Biochemist: Two sequences frame this discussion, a target protein and a 65-residue minibinder made against it.
Target, the DUF2293 domain-containing protein from Daldinia: MPKGYQFVRRGNGYITRNCRKQAHLEGHAVYVVTSAHTKTGIRVPTSIYLEVLENYHKTKDARAQDVRRKDMRLETNLRNSILSLFPQIPAEDITEVIEQTMKKNSGRVGRTRKLDIADKTRLAIRAHIRHRHTDYDKLLEQGVLRDEARKRVGLKVDRIVWEWGGGQWRTHVQNGCPK
Starting binder: DNMSVDEAIDKIREYAEQGTLTREKAKDILRDFKEDDQALDIFLRVLSKYLSEEEIEEVMKLLFN

In silico complex, binder last:
């Protein structure tokens, strides 16, 4: 290990990235450490590591607050959209839709950047109804093909969408695909 | 390496804007997502802006048969 250098174990992207950046800015070499053909960390000057570590801790709460604030904003927007489009939705179902949509690894609808909030809301509501208020999952477990399972539960999903939308002022009769 | 959902949406819109969106092209884009209900829901919504309900039913038939 070079004199005055510190090993920084792989695992914290903030620390590793900022140590590399600061070392390069100050004109210091950064050494990659490999064991058994796998990168295990880097070596940077100790003073750079300590400064980066201090900044990591100084900004940790602010960075966590920023993530929390963004999540709260998304949740609020979704809740408002649900109540606007589905004024008759039971409160219990609102909570479940929001929780499912906000899940990090399961919420494709929440993650796409190509749909507006109203479309996301309609899709999240339909998915919720399909899984919680129909036998859809049971049909899939029994080996029914997905297209067929979606068709078999489609009328029940459409009926509940219609009911939660207040019935009389939904645009579509066939509460689902327009036209 | 499969196409992401957002990339697939962009492709559908590109074909539609070029006037070249067909049921076979829609099926080919959706092929890797046929086991993913959330992705299918998204694509059916996007397709509904360009294809009739009957055309979408044909795409789904092609996809699963």
What does the site look like?

Structural biologist: No binding has been measured here: the structures and the outcomes alike come from computation. In the model, the target's surface is largely basic, with Arg108, Arg113, Lys114, Arg130, Arg146, Arg150 and Lys151 all close by. Asp119 is an acidic exception, and Leu115 and Leu123 offer a greasy patch. The binder's helix 1 reaches Thr112, Arg113 and Lys114 through Asp6 and Asp10. Its loop residue Glu35 and helix 3 residues Asp37 and Asp41 face the target's arginines, while Arg45, also on helix 3, pairs with Asp119. On helix 4, Phe64 lies against Arg146 and Asp147.

Biochemist: The first step places p.Glu53Pro on helix 4. In which direction does it push binding?

Structural biologist: Nowhere, by prediction; it stays level, and the parent sequence is unchanged. Neither Glu53 nor Pro53 has a steady contact with the target. The binder's Glu57 gains a salt bridge with the target's Lys151, but that brings no predicted benefit.

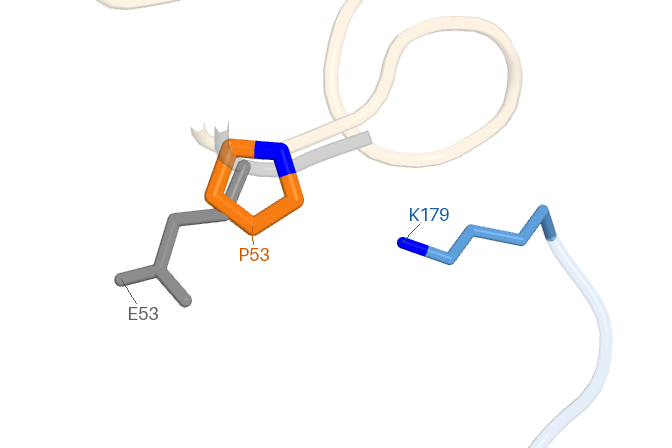
Close-up of p.Glu53Pro, with the old side chain in gray, the new one in orange and the target's Lys179 in blue. In every panel, a dashed line is a polar contact in that particular model; some don't hold up in repeat predictions, and the text doesn't count them.

Biochemist: The next step combines p.Asp10Ala on helix 1, p.Asp36Trp in the loop and p.Phe64Asn on helix 4. Does the variant retain, exceed or fall short of the parent's binding?

Structural biologist: It is predicted to fall far short, so all three mutations are dropped. The model finds no dependable pose, so there are no new contacts to read. In the parent, Asp10 forms a salt bridge with the target's Lys114 and Phe64 lies on Arg146 and Asp147, while Asp36 has no steady contact. Alanine cannot replace that charge, which may contribute, but the three effects cannot be separated.

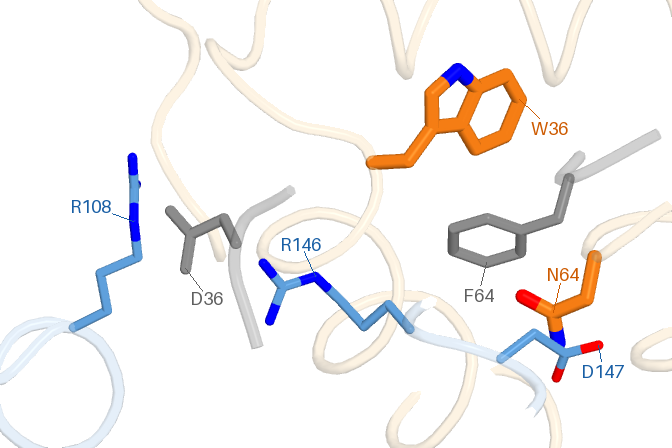
Close-up of p.Asp36Trp and p.Phe64Asn, the variant laid onto the earlier design's pose, with the target's Arg108, Arg146 and Asp147.

Biochemist: Now p.Arg45Tyr, alone, on helix 3. Gain, loss or neutral?

Structural biologist: A predicted gain, and Tyr45 joins the parent sequence. Arg45 has a salt bridge with the target's Asp119 and touches Leu123, but it also sits near the like-charged Arg122. Tyr45 hydrogen-bonds to Asp119 and packs against Leu115, Asp119 and Leu123. An aromatic ring with a polar group probably suits this mix of leucines and an acid better than a second positive charge beside Arg122.

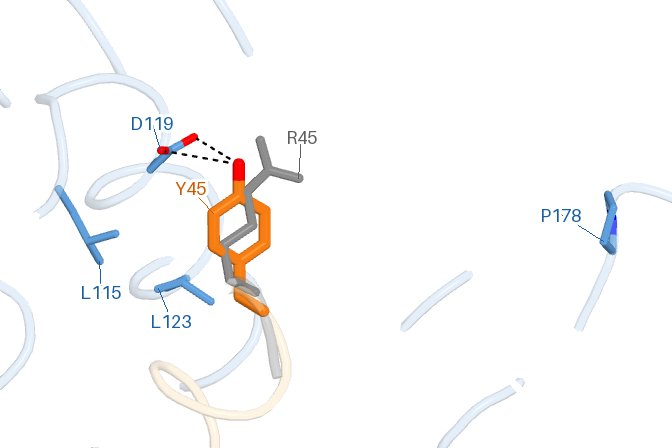
Close-up of p.Arg45Tyr with the target's Leu115, Asp119, Leu123 and Pro178.

Biochemist: On that parent, the next step joins p.Ala26Val on helix 2, p.Gln38Glu on helix 3 and p.Phe64Tyr on helix 4. Could the set boost binding?

Structural biologist: Yes, the set is predicted to improve it, and all three are carried forward. Gln38 has only a marginal contact with the target's Val109. Glu38 lies against Ser106, Gly107 and Arg108, hydrogen-bonds to the backbone of Gly107 and forms a salt bridge with Arg108. Tyr64 keeps Phe64's contacts with Arg146 and Asp147, and residue 26 has no steady contact either way. The new acid-base pair is a plausible contributor, though the gain belongs to the set.

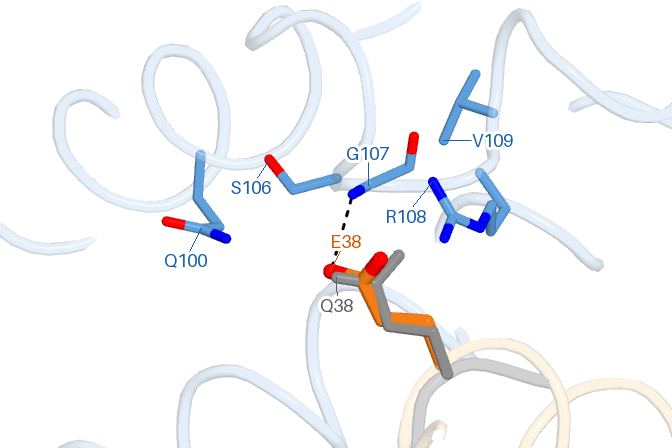
Close-up of p.Gln38Glu with the target's Gln100, Ser106, Gly107, Arg108 and Val109.

Biochemist: Next come p.Asp10Leu on helix 1, p.Leu44His on helix 3 and p.Tyr64His on helix 4. Which way does binding move?

Structural biologist: Downward, in the prediction, and the parent stays as it is. Leu10 still rests on the target's Lys114 but has no charge to pair with it. His64 has only a weak hold on Arg146 and Asp147, where Tyr64 packs well. Leu44 has little contact to lose. Losing the charge at position 10 may matter, but no single mutation can be blamed.

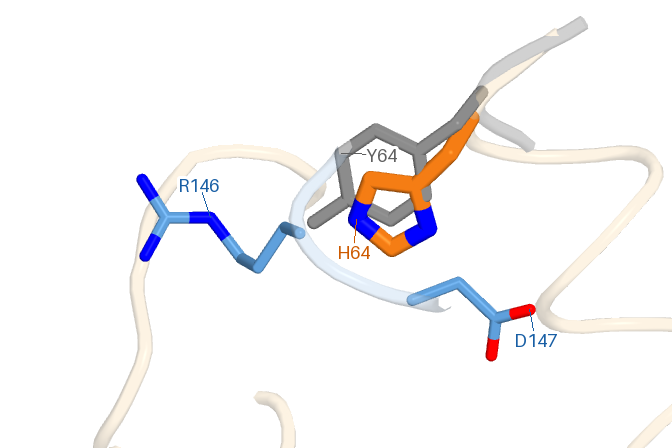
Close-up of p.Tyr64His with the target's Arg146 and Asp147.

Biochemist: Then a single loop mutation, p.Glu35Trp. Does it damage binding?

Structural biologist: It does, according to the model; binding suffers and Glu35 stays. Glu35 makes a salt bridge with the target's Arg146, whereas Trp35 only grazes that residue. Elsewhere, Asp37 gains contacts with Arg130 and His131, but Glu38 and Glu57 lose their salt bridges with Arg108 and Lys151. The likely reason is that tryptophan, though large, has no negative charge to offer an arginine.

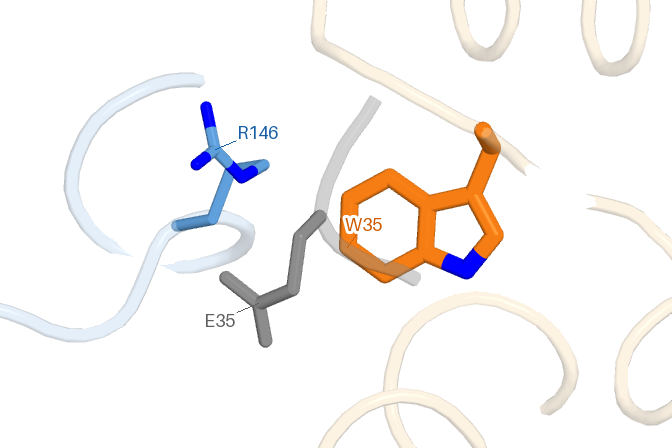
Close-up of p.Glu35Trp, the old binder laid onto the new pose, with the target's Arg146.

Biochemist: Consider p.Asp6Met, alone on helix 1. In which direction does it push binding?

Structural biologist: Strongly downward, by prediction, so Asp6 is kept. Asp6 hydrogen-bonds to the target's Thr112 and to the backbone of Arg113, and packs on Thr112 and Lys114. Met6 packs on Arg113 and Lys114 but makes neither hydrogen bond, and the binder's Arg13 also loses its bond to the backbone of Lys114. A nonpolar side chain probably cannot do the polar work this spot needs.

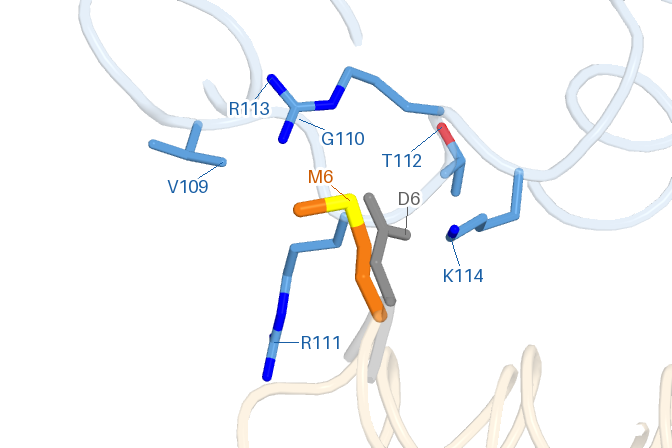
Close-up of p.Asp6Met with the target's Val109, Gly110, Arg111, Thr112, Arg113 and Lys114.

Biochemist: Helix 1 again, with p.Asp6Glu/p.Asp10Trp/p.Arg13Ser. Does this variant retain, exceed or fall short of the parent's binding?

Structural biologist: It falls short, the model predicts, and none of the three is kept. Glu6 retains the charge but only skims Arg113, losing the hydrogen bonds of Asp6. Trp10 covers the target's Lys114 without a salt bridge, and Ser13 loses the bond to that lysine's backbone. The lost polar contacts fit the decline, but their shares are unknown.

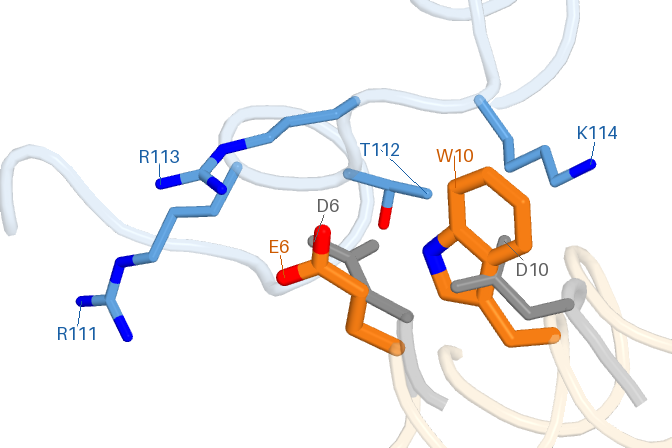
Close-up of p.Asp6Glu and p.Asp10Trp with the target's Arg111, Thr112, Arg113 and Lys114.

Biochemist: The following step has p.Ile9Trp on helix 1, p.Leu40Tyr on helix 3 and p.Glu57Asp on helix 4. Gain, loss or neutral?

Structural biologist: A large predicted loss, so the parent stands. Yet some contacts grow: Trp9 reaches Leu115 as well as Lys114, and Tyr40 packs on Arg146 and Arg150 and hydrogen-bonds to Asp147. Against that, Asp57 gives up the salt bridge with the target's Lys151 and sits near Asp147, a like charge. That repulsion may contribute, but the trio doesn't show how much.

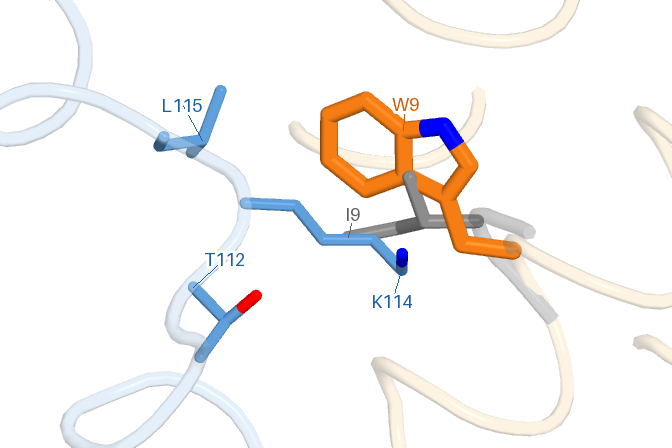
Close-up of p.Ile9Trp with the target's Thr112, Lys114 and Leu115.

Biochemist: Another trio: p.Ile9Tyr on helix 1, with p.Glu38Ser and p.Asp41Leu on helix 3. Could it boost binding?

Structural biologist: No, it is predicted to reduce binding severely, and all three are discarded. The modelled complex has no trustworthy pose. In the parent, Glu38 pairs with the target's Arg108, and Asp41 with Arg130 and Arg150. Removing two negative charges from a basic surface is a likely factor, but the set cannot say which change matters most.

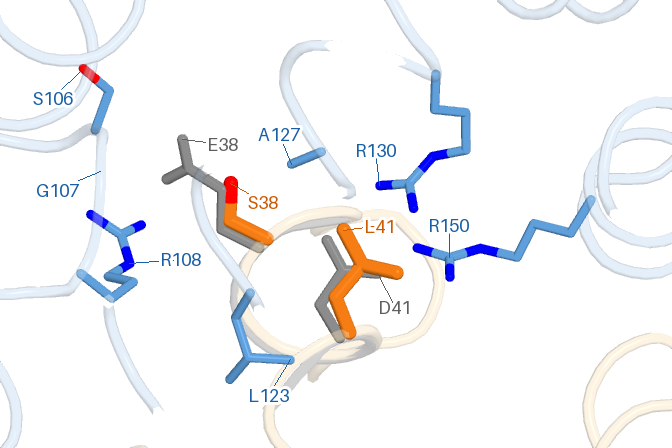
Close-up of p.Glu38Ser and p.Asp41Leu, the variant laid onto the earlier design's pose, with the target's Ser106, Gly107, Arg108, Leu123, Ala127, Arg130 and Arg150.

Biochemist: Next, p.Phe43Leu by itself on helix 3. Which direction for binding?

Structural biologist: Upward, the prediction says, and Leu43 enters the parent sequence. Neither Phe43 nor Leu43 has a steady contact with the target, so the contacts do not explain the improvement.

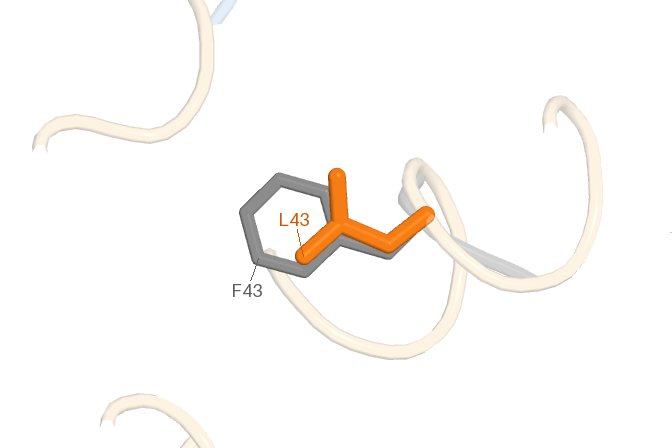
Close-up of p.Phe43Leu, with no target residue close enough to be drawn.

Biochemist: With Leu43 in place, p.Glu38Gln revisits helix 3. Does it damage binding?

Structural biologist: It doesn't; predicted binding is stable, and the parent keeps Glu38. In this parent, Glu38 has a salt bridge with the target's Arg108 and packs on Arg111. Gln38 gives up the salt bridge, still packs on Arg111 and adds Lys104. Glutamine is also polar, which may be enough here.

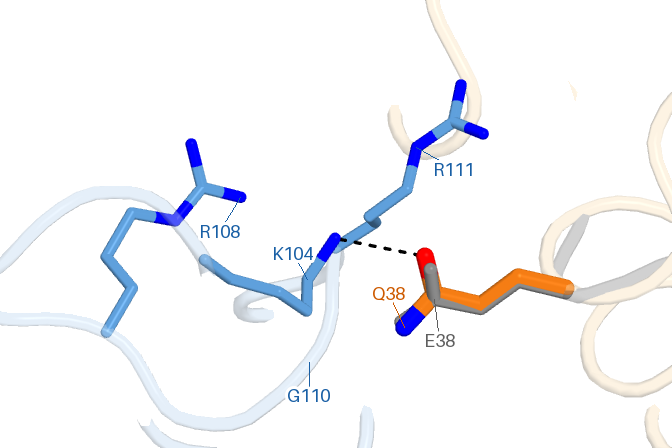
Close-up of p.Glu38Gln with the target's Lys104, Arg108, Gly110 and Arg111.

Biochemist: What of p.Arg13Ala on helix 1 with p.Glu38Leu and p.Ile42Phe on helix 3? In which direction do they push binding together?

Structural biologist: Far downward, by prediction, and the parent is unchanged. Phe42 actually spreads over Val109, Thr112, Leu115, Lys120 and Leu123. But Leu38 swaps its contacts with Arg108 and Arg111 for Val109, the binder's Asp36 loses a salt bridge with Arg111, and Asp6 loses its bond to the backbone of Arg113. The extra greasy contact apparently doesn't make up for the lost polar ones.

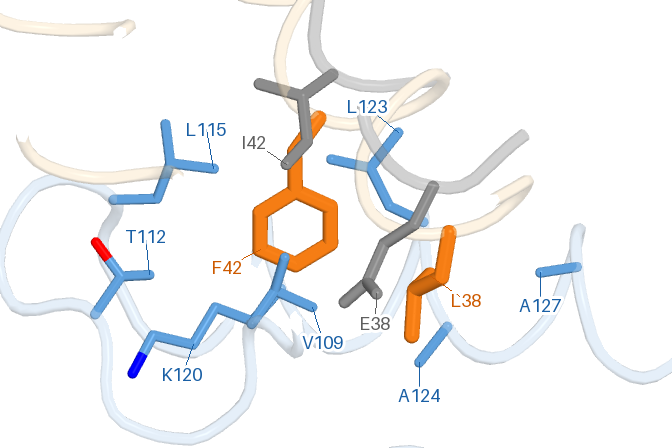
Close-up of p.Glu38Leu and p.Ile42Phe with the target's Val109, Thr112, Leu115, Lys120, Leu123, Ala124 and Ala127.

Biochemist: Now p.Ile9Ser on helix 1, p.Asp37Glu on helix 3 and p.Glu57Trp on helix 4. Does the variant retain, exceed or fall short of the parent's binding?

Structural biologist: It retains it, as far as the model can tell, and the parent is left alone. Ser9 loses the contact with the target's Lys114. Glu37 keeps salt bridges with Arg146 and Arg150 and adds Arg130, with a hydrogen bond to His131 as well as Tyr136. Trp57 packs on Arg150 and Lys151 but has no salt bridge. Glutamate keeps the negative charge at 37, which may help the set hold level, though offsetting effects could be hidden.

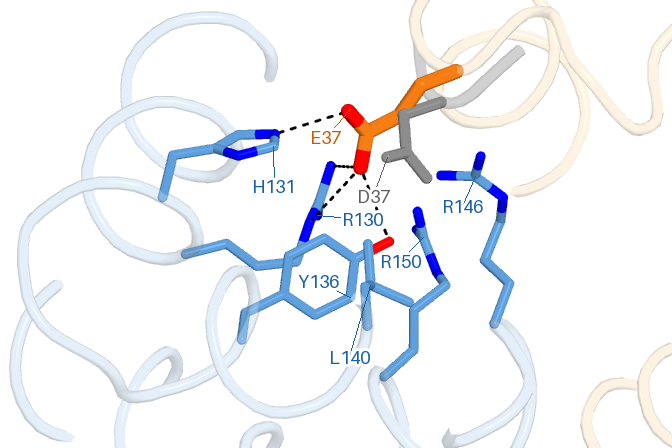
Close-up of p.Asp37Glu with the target's Arg130, His131, Tyr136, Leu140, Arg146 and Arg150.

Biochemist: Then p.Asp6Glu and p.Asp10Glu on helix 1, with p.Tyr45Asn on helix 3. Gain, loss or neutral?

Structural biologist: A large loss, in the prediction, and nothing is carried forward. No reliable pose emerges. The parent has Asp6 on Thr112 and Arg113, Asp10 paired with Lys114, and Tyr45 against Leu115, Asp119 and Leu123. Asparagine lacks an aromatic ring, a plausible part of the problem, but the longer acids change at the same time.

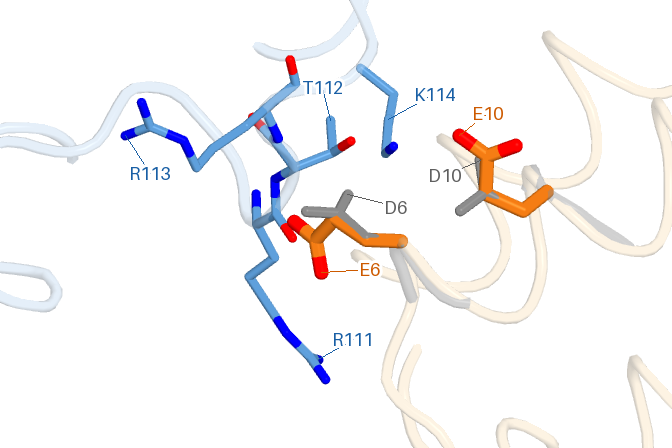
Close-up of p.Asp6Glu and p.Asp10Glu, the variant laid onto the earlier design's pose, with the target's Arg111, Thr112, Arg113 and Lys114.

Biochemist: And p.Val46Trp, alone on helix 3: could it boost binding?

Structural biologist: No, binding is predicted to stay level, and Val46 remains. Val46 makes slight contact with the target's Leu115, while Trp46 packs on both Lys114 and Leu115. One possible offset is the binder's Arg13, which now sits near the like-charged Lys114.

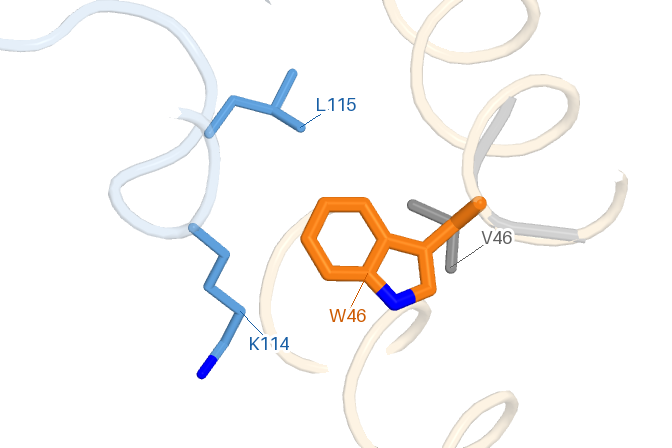
Close-up of p.Val46Trp with the target's Lys114 and Leu115.

Biochemist: Which sequence stands as the overall best?

Structural biologist: The parent that took in p.Phe43Leu. It carries p.Ala26Val/p.Gln38Glu/p.Phe43Leu/p.Arg45Tyr/p.Phe64Tyr and is predicted to bind far better than the starting design.
Final binder: DNMSVDEAIDKIREYAEQGTLTREKVKDILRDFKEDDEALDILLYVLSKYLSEEEIEEVMKLLYN

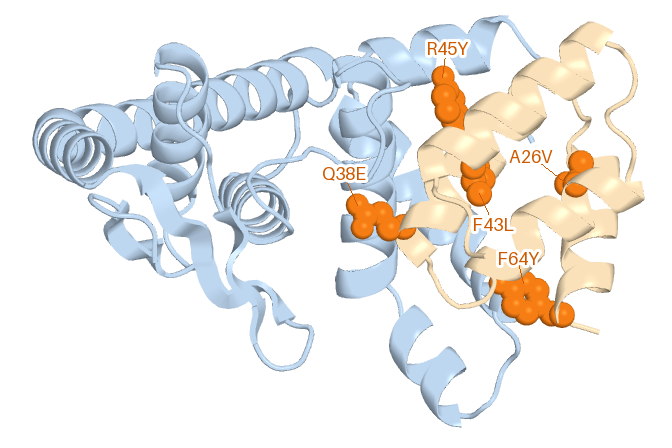
The whole final complex, with the target in pale blue, the binder in pale orange and the side chains that differ from the start as orange spheres.

Biochemist: So what does this target want from a binder?

Structural biologist: The predictions favor acids facing its basic surface. Position 6 wants aspartate: methionine alone costs a lot, and glutamate appears only in losing sets. Position 35 wants glutamate, since tryptophan alone loses. Aspartate at 10 and 41 looks worth keeping, though every replacement there comes in a losing group. At 37, either acid seems tolerable.

Position 45 favors tyrosine, which meets both the leucines and Asp119. Position 64 seems to suit phenylalanine or tyrosine; asparagine and histidine appear only in losing sets. At 38, glutamate and glutamine rank alike, while serine and leucine occur only in losing company. Leucine at 43 helps for reasons the contacts don't show.

What to avoid is trading a charged or hydrogen-bonding partner for sheer bulk. Tryptophan at 46 adds contact without predicted gain, and the larger side chains at 9 and 42 come only in losing sets.